# Mutating a nanobody against a MazF family regulator

The target is a bacterial MazF family transcriptional regulator: MGTPAAGSVVLVPFPFSDLSQSKRRPAVVLAEAGRGDWILCQITSKAYADSRAVLLTDDDFECGSLRIESHARPAKLFTAHEGLFISEPGVLTAASLKRIRDTVVTVIQGKP

The starting nanobody, numbered sequentially like the target: QVQLQESGGGLVQAGGSLRLSCATSTHLDSLYAVAWFRQAPGKEREFVAVLNVDEDSTDYANSVKNRFTISRDNAKNTVYLQMNSLKPEDTAVYYCAAKLDYGKTLGPSDYDNWGQGTQVTVSS

A model of the two together, with the target as the first chain:
């Protein structure tokens, strides 16, 4: 896997149940947080009634694919070290990254 | 590596029922999907049913809809296939398959982890 950058779509581990186990799910890299840490938002296959979800299809990828219709979740932000990134299924276009970032900003500002 | 073990196959008369089990070596919640496929002699392995763990949803091949039900027991790390109203054309080796990663779920090439299979024979 190459050097991560904003717009990278990566598989990351997410803990569940007793925190001793994890599941591997996609997220989009949004920004550097320093010292190999990055700010990401979660990607899910369903929007789960999230009005802020950003639809991702193959047209939103500069290269690669998630192979199914997907939803970036701007309200599901987290920070992770790049050492946790398992793989990189693809990279979003600059336009698609911008839409996600703009929605994240709206969420952080507390706007509806 | 996820290890899968099927059980519950056997010989049954048409109209009868069987329940297949697929025990997994890992927590079901670590998986993205668990599916059943079947292969009759001389035919390609075909999709039967899938449990998408992440979406908490199920899907079925048209030939088995309303007769087969996929379900799970998280405490036992086991997925079931309840097969009712069995027909001779349901005769096949049934395979359990699982995938860890986000993606497509309906084709055999979508899965990396397979059981050894269990024979189901439906006599007329």
């Amino acid at each position: 896997m190459g050097t991560p950058a904003a717009g990278s779509v990566v598989l990351v581990p997410f803990p569940f149940s007793d925190l001793s186990q994890s599941k591997r799910r996609p997220a989009v890299v949004l920004a550097e947080a320093g010292r190999g840490d990055w700010i990401l938002c979660q990607i899910t296959s369903k929007a789960y009634a999230d009005s802020r979800a950003v639809l991702l299809t193959d047209d939103d990828f500069e290269c690669g694919s998630l192979r199914i219709e997907s939803h970036a979740r701007p309200a599901k932000l987290f920070t992770a070290h790049e050492g946790l990134f398992i793989s990189e299924p693809g990279v979003l276009t600059a336009a698609s990254l911008k839409r996600i970032r703009d929605t994240v900003v709206t969420v952080i500002q507390g706007k509806p | 590596q996820v290890q899968l073990q099927e059980s519950g196959g056997g010989l049954v008369q048409a109209g009868g029922s069987l329940r297949l089990s697929c025990a997994t070596s890992t927590h079901l919640d670590s998986l993205y999907a668990v599916a059943w496929f079947r292969q009759a002699p001389g035919k390609e392995r075909e999709f039967v049913a899938v449990l998408n763990v992440d979406e908490d949803s199920t899907d079925y091949a048209n030939s088995v809809k309303n007769r087969f039900t996929i379900s799970r027991d998280n405490a036992k790390n086991t997925v079931y296939l309840q097969m009712n109203s069995l027909k001779p054309e349901d005769t096949a080796v049934y395979y359990c398959a699982a995938k860890l990663d986000y993606g497509k779920t309906l084709g055999p090439s979508d899965y990396d982890n397979w059981g050894q299979g269990t024979q189901v024979t439906v006599s007329s």

All structures and changes in binding here are computed predictions, not measurements.

1. The binder takes L100K+G103Y+K104L, all in CDR3. L100 makes a backbone hydrogen bond to the target's R25, G103 grazes its L66 and I68, and K104 lies against its R67. Given these mutations, the mutant is expected to bind far more weakly than the starting design. It has no reliable docked position, and the three changes cannot be separated.

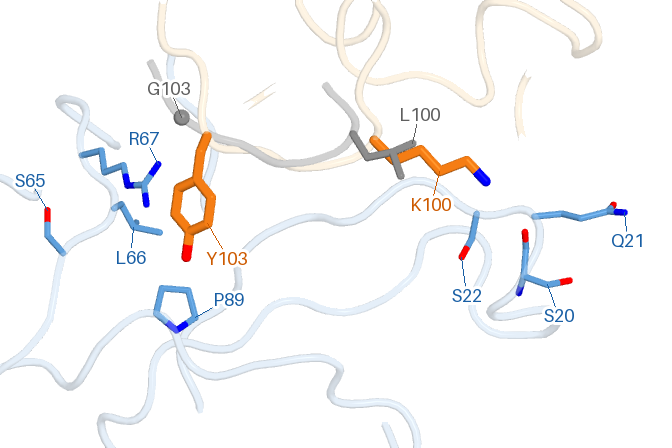
G103Y and L100K with the target's Q21, S22, L66 and R67, showing old side chains in gray, new ones in orange and target residues in blue. Here and below, any dashes link polar atoms that lie close in one sampled model; the text counts only contacts that most of the models share.

2. S30D replaces a CDR1 serine resting against the target's F16. The mutant is predicted to perform on a par with the starting design. The aspartate hydrogen-bonds to the target's S17, but approaches its negative D18, while the binder's H27 and D29 lose F16. Gains and losses probably cancel.

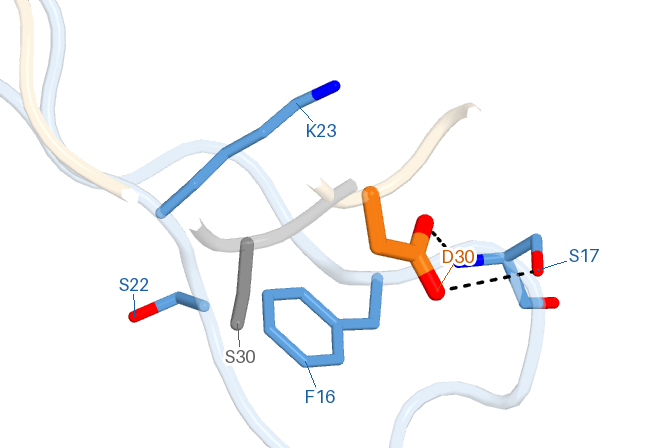
S30D with the target's F16, S17, S22 and K23.

3. S30W puts a large aromatic in place of the same serine beside the target's F16. Computed binding comes out about the same. The tryptophan settles against the target's Q21, and the binder's H27 and D29 again lose F16, so the bulk seems only to trade contacts.

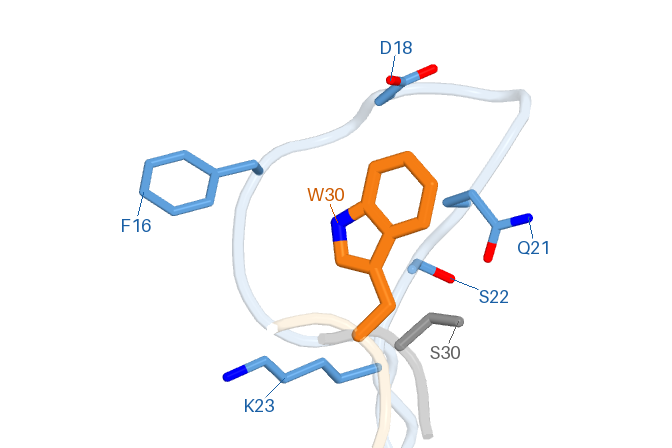
S30W with the target's F16, D18 and Q21.

4. Y102R replaces a CDR3 tyrosine nestled among the target's P26, T44, S45, L66 and I68, hydrogen-bonded to S70 and to the backbone of T44 and S45. Think of this as a large predicted downgrade. No dependable complex emerges, probably because a flexible, charged side chain is a poor substitute for a ring in this partly hydrophobic pocket.

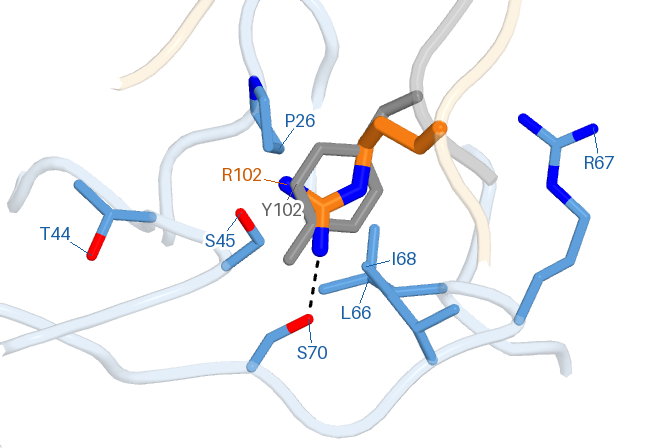
Y102R with the target's P26, T44, S45, L66, I68 and S70.

5. K104P removes the lysine lying against the target's R67, positive charge beside positive charge. The mutant is expected to surpass the starting design by a wide margin, and becomes the best design so far. Proline touches both R67 and I68 of the target. It probably relieves repulsion and may stiffen CDR3, although the binder's K99 now sits near R67. The binder's T26 also gains a hydrogen bond to the target's Q21.

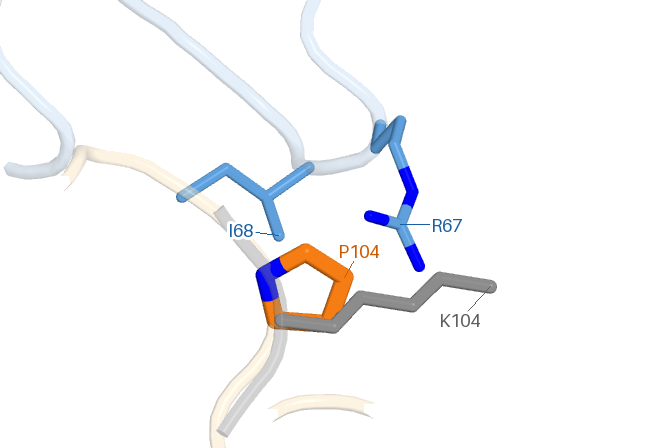
K104P with the target's R67 and I68.

6. E55M replaces a CDR2 glutamate that hydrogen-bonds to the target's S45 and lies along S45 and K46. This form is modelled as binding less well than the best design so far. Methionine keeps the packing and makes a backbone hydrogen bond to the target's K46. The likely cost is the lost bond to S45, along with a negative charge near that lysine.

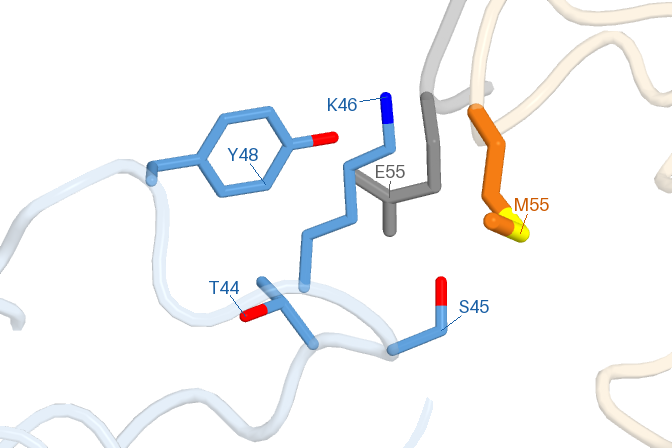
E55M with the target's T44, S45, K46 and Y48.

7. S30I+N52E+E55M changes the serine by the target's F16, an asparagine with no stable target contact, and the glutamate bonded to the target's S45. Computed binding improves, and all three mutations are carried forward. I30 touches the target's F16, E52 takes over the bond to S45, and M55 lies against K46 and Y48. Since E55M alone does worse, E52 may be supplying what methionine cannot, but its effect is not separated from that of I30.

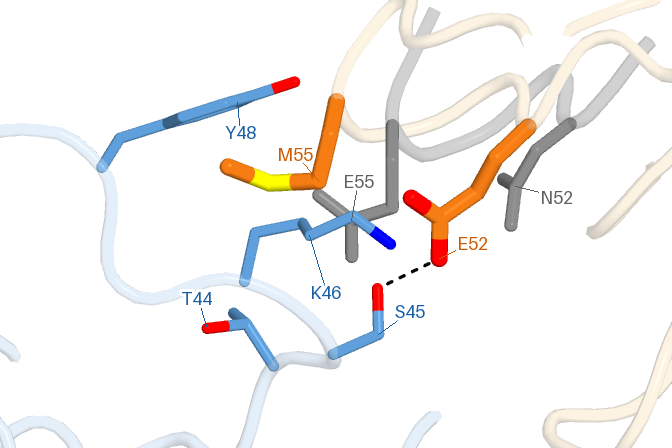
E55M and N52E with the target's S45, K46 and Y48.

8. G103K adds a long, positive side chain where glycine just brushes the target's L66 and I68. This amounts to a severe loss of predicted binding relative to the best design so far. The mutant finds no convincing placement. There may be no room for a side chain, or the loop may need a backbone shape that favors glycine.

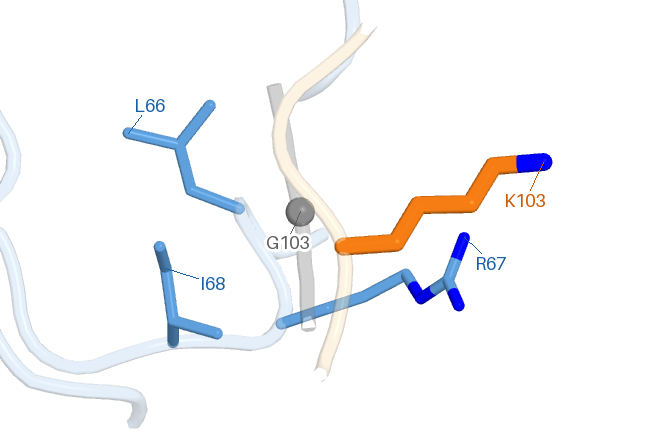
G103K laid onto the earlier design's pose, with the target's L66, R67 and I68.

9. E52V+L100D+D101Y alters residues that engage the target's S45 by a hydrogen bond, R25 by a backbone bond and R24 by a salt bridge, respectively. The mutant is expected to fall far short of the best design so far. V52 makes no lasting contact and Y101 only skims the target's R24. D100 picks up the R24 bridge and keeps the backbone bond, but this apparently cannot offset the losses, which include the binder's D54 bridge to the target's K23.

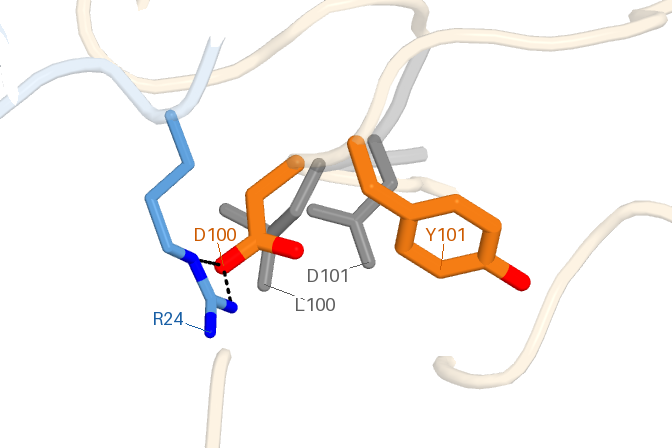
L100D and D101Y with the target's R24.

10. T26E changes a CDR1 threonine that by now scarcely reaches the target's Q21. The mutant's predicted performance matches the best design so far, which keeps T26. Glutamate makes the same glancing contact, suggesting that this position is peripheral.

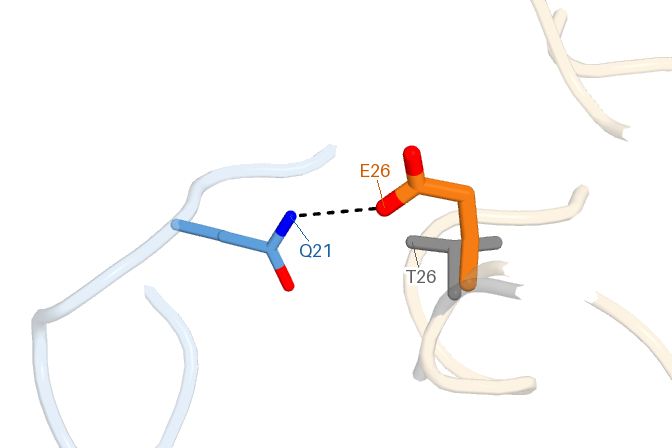
T26E with the target's Q21.

11. Y102Q replaces the tyrosine that fills the pocket between the target's P26 and I68 and bonds to its T44, S45 and S70. Computed binding drops below the best design so far. Glutamine still bonds to the target's S70 and touches P26, S45 and I68, but loses T44, L66 and the bonds to the backbone. A neutral polar group seems to do only part of the ring's job.

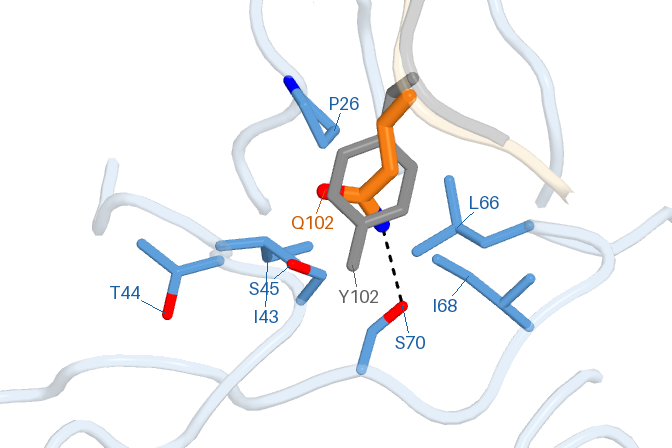
Y102Q with the target's P26, T44, S45, L66, I68 and S70.

12. P104R swaps out the proline resting against the target's R67 and I68. Consider it a predicted step down from the best design so far. Arginine keeps the I68 contact but brings positive charge back beside R67, and the binder's L100 loses its backbone bond to the target's R25. As with lysine, repulsion and a looser loop are plausible causes.

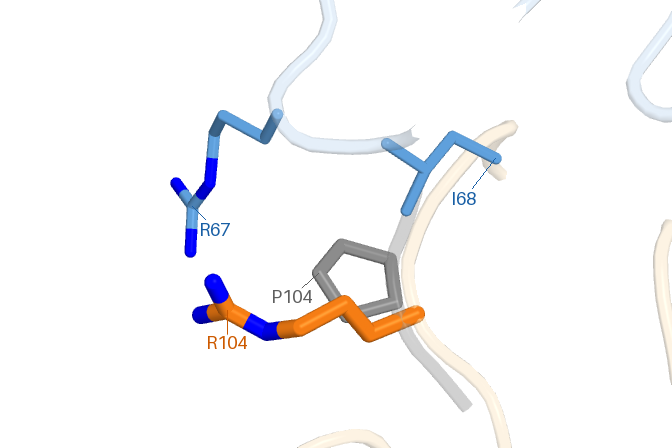
P104R with the target's R67 and I68.

13. D29Y replaces a CDR1 aspartate in contact with the target's F16. The mutant is expected to outdo the best design so far, and takes its place. Tyrosine lies against the target's P15, F16 and K23 and hydrogen-bonds to the P15 backbone, while the binder's I30 gives up F16. The ring probably suits this largely nonpolar patch better than a short carboxylate does.

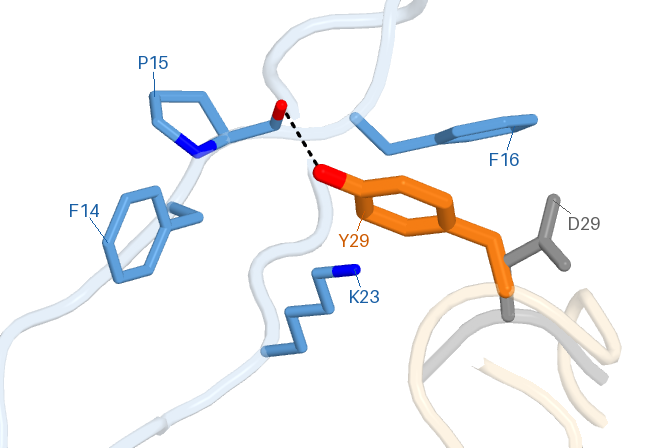
D29Y with the target's F14, P15, F16 and K23.

14. G103E puts a negative side chain on the glycine that skims the target's L66 and I68. This form is predicted to bind much worse than the best design so far, and has no credible docking. With either charge giving this result, space or backbone geometry is the likelier constraint.

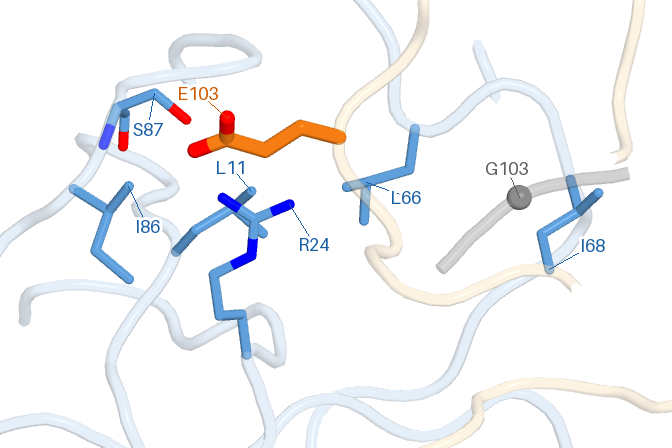
G103E laid onto the earlier design's pose, with the target's R24, L66 and I68.

15. Y29S+D54S+L100F changes the tyrosine on the target's P15 and F16, the aspartate bridging its K23 and R25, and the leucine whose backbone bonds to R25. Computed binding falls far below the best design so far. S29 retains only the target's F16, S54 hardly reaches R25, and F100 leans on R24 without the backbone bond. The lost salt bridges and ring contacts probably matter, though their shares are unknown.

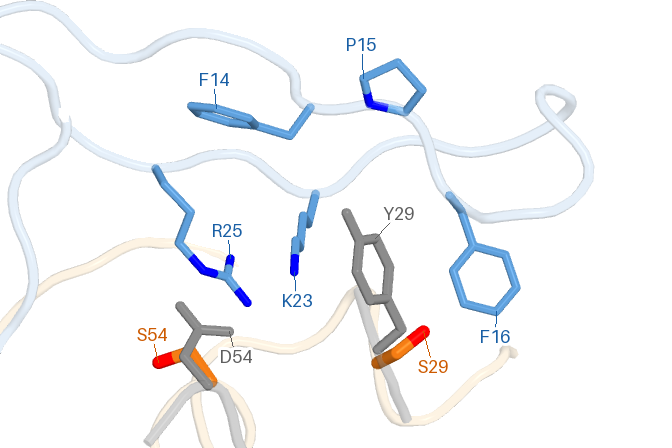
Y29S and D54S with the target's P15, F16, K23 and R25.

16. Y29D+I30Y+D101Q replaces the same tyrosine, an isoleucine now lying along the target's Q21, S22 and K23, and the aspartate paired with its R24. The set is a predicted downgrade from the best design so far. Y30 reaches the target's F16, Q21 and S22, but D29 and Q101 make only faint contacts, and the binder's H27 loses F16 and Q21. A ring at 30 apparently cannot cover for these losses together.

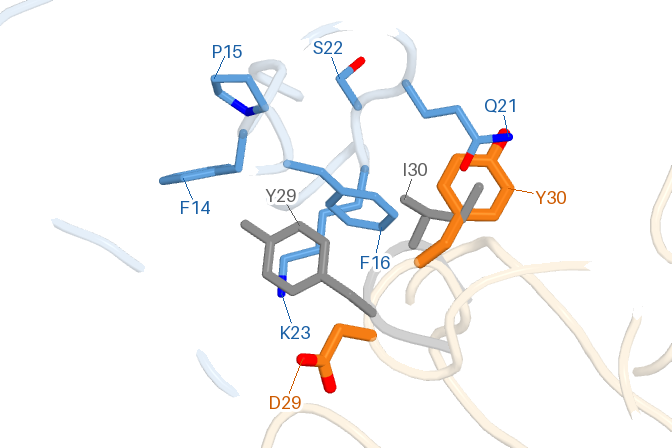
I30Y and Y29D with the target's P15, F16, Q21, S22 and K23.

17. S57H enlarges a CDR2 serine at the fringe of the target's K46 and Y48. The mutant is expected to roughly equal the best design so far, so serine stays. Histidine touches the target's K46 and hydrogen-bonds to Y48, while the binder's H27 loses Q21 elsewhere, perhaps offsetting the gain.

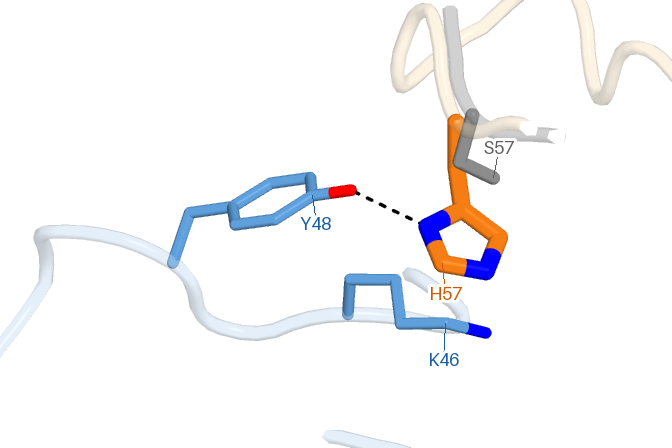
S57H with the target's K46 and Y48.

18. E52Y replaces the glutamate that hydrogen-bonds to the target's S45 and by this stage also forms a salt bridge with K46. The mutant performs far worse in the prediction than the best design so far. Tyrosine makes no persistent contact, and the binder's Y32 bonds to S45 instead. Like the valine and the original asparagine, it fails to engage, suggesting that the carboxylate is what counts.

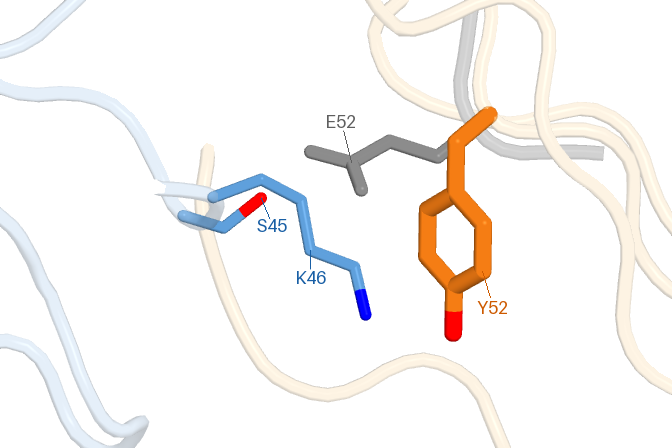
E52Y with the target's S45 and K46.

The best design overall is mutant 13, carrying D29Y+S30I+N52E+E55M+K104P. It has a confidently modelled interface and is predicted to bind far better than the start: QVQLQESGGGLVQAGGSLRLSCATSTHLYILYAVAWFRQAPGKEREFVAVLEVDMDSTDYANSVKNRFTISRDNAKNTVYLQMNSLKPEDTAVYYCAAKLDYGPTLGPSDYDNWGQGTQVTVSS

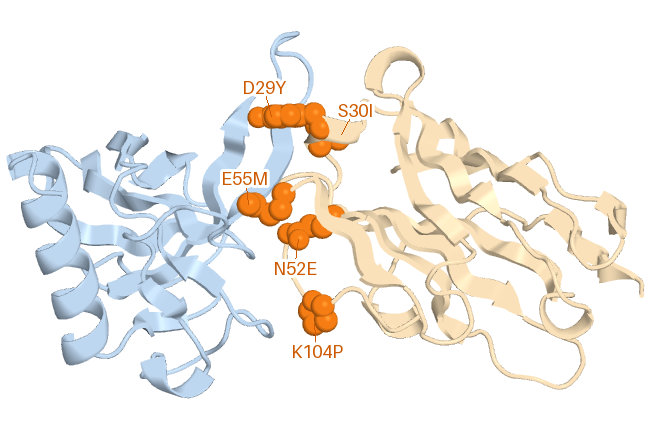
The whole final complex, target in pale blue and binder in pale orange, with side chains that differ from the start as orange spheres.

For this target, the predictions favor two tyrosines on the binder: Y102 in the pocket formed by the target's P26, T44, S45, L66 and I68, and Y29 against its P15 and F16. In CDR3 they also favor glycine at 103 and proline at 104.

The target's surface here is strongly basic, and the favored design meets it with acids: E52 for the target's K46 and S45, D54 for K23 and R25, D101 for R24, and D110 for R67. Support is clearest for E52, since D54 and D101 change only alongside other mutations and D110 is untested. Methionine at 55 appears useful only in combination, probably with E52 holding the target's S45. Binder positions 26, 30 and 57 look tolerant of the substitutions tried.

The predictions argue against adding a side chain at 103, replacing the ring at 102, placing positive charge at 104 beside the target's R67, and leaving its S45 and K46 without an acidic partner.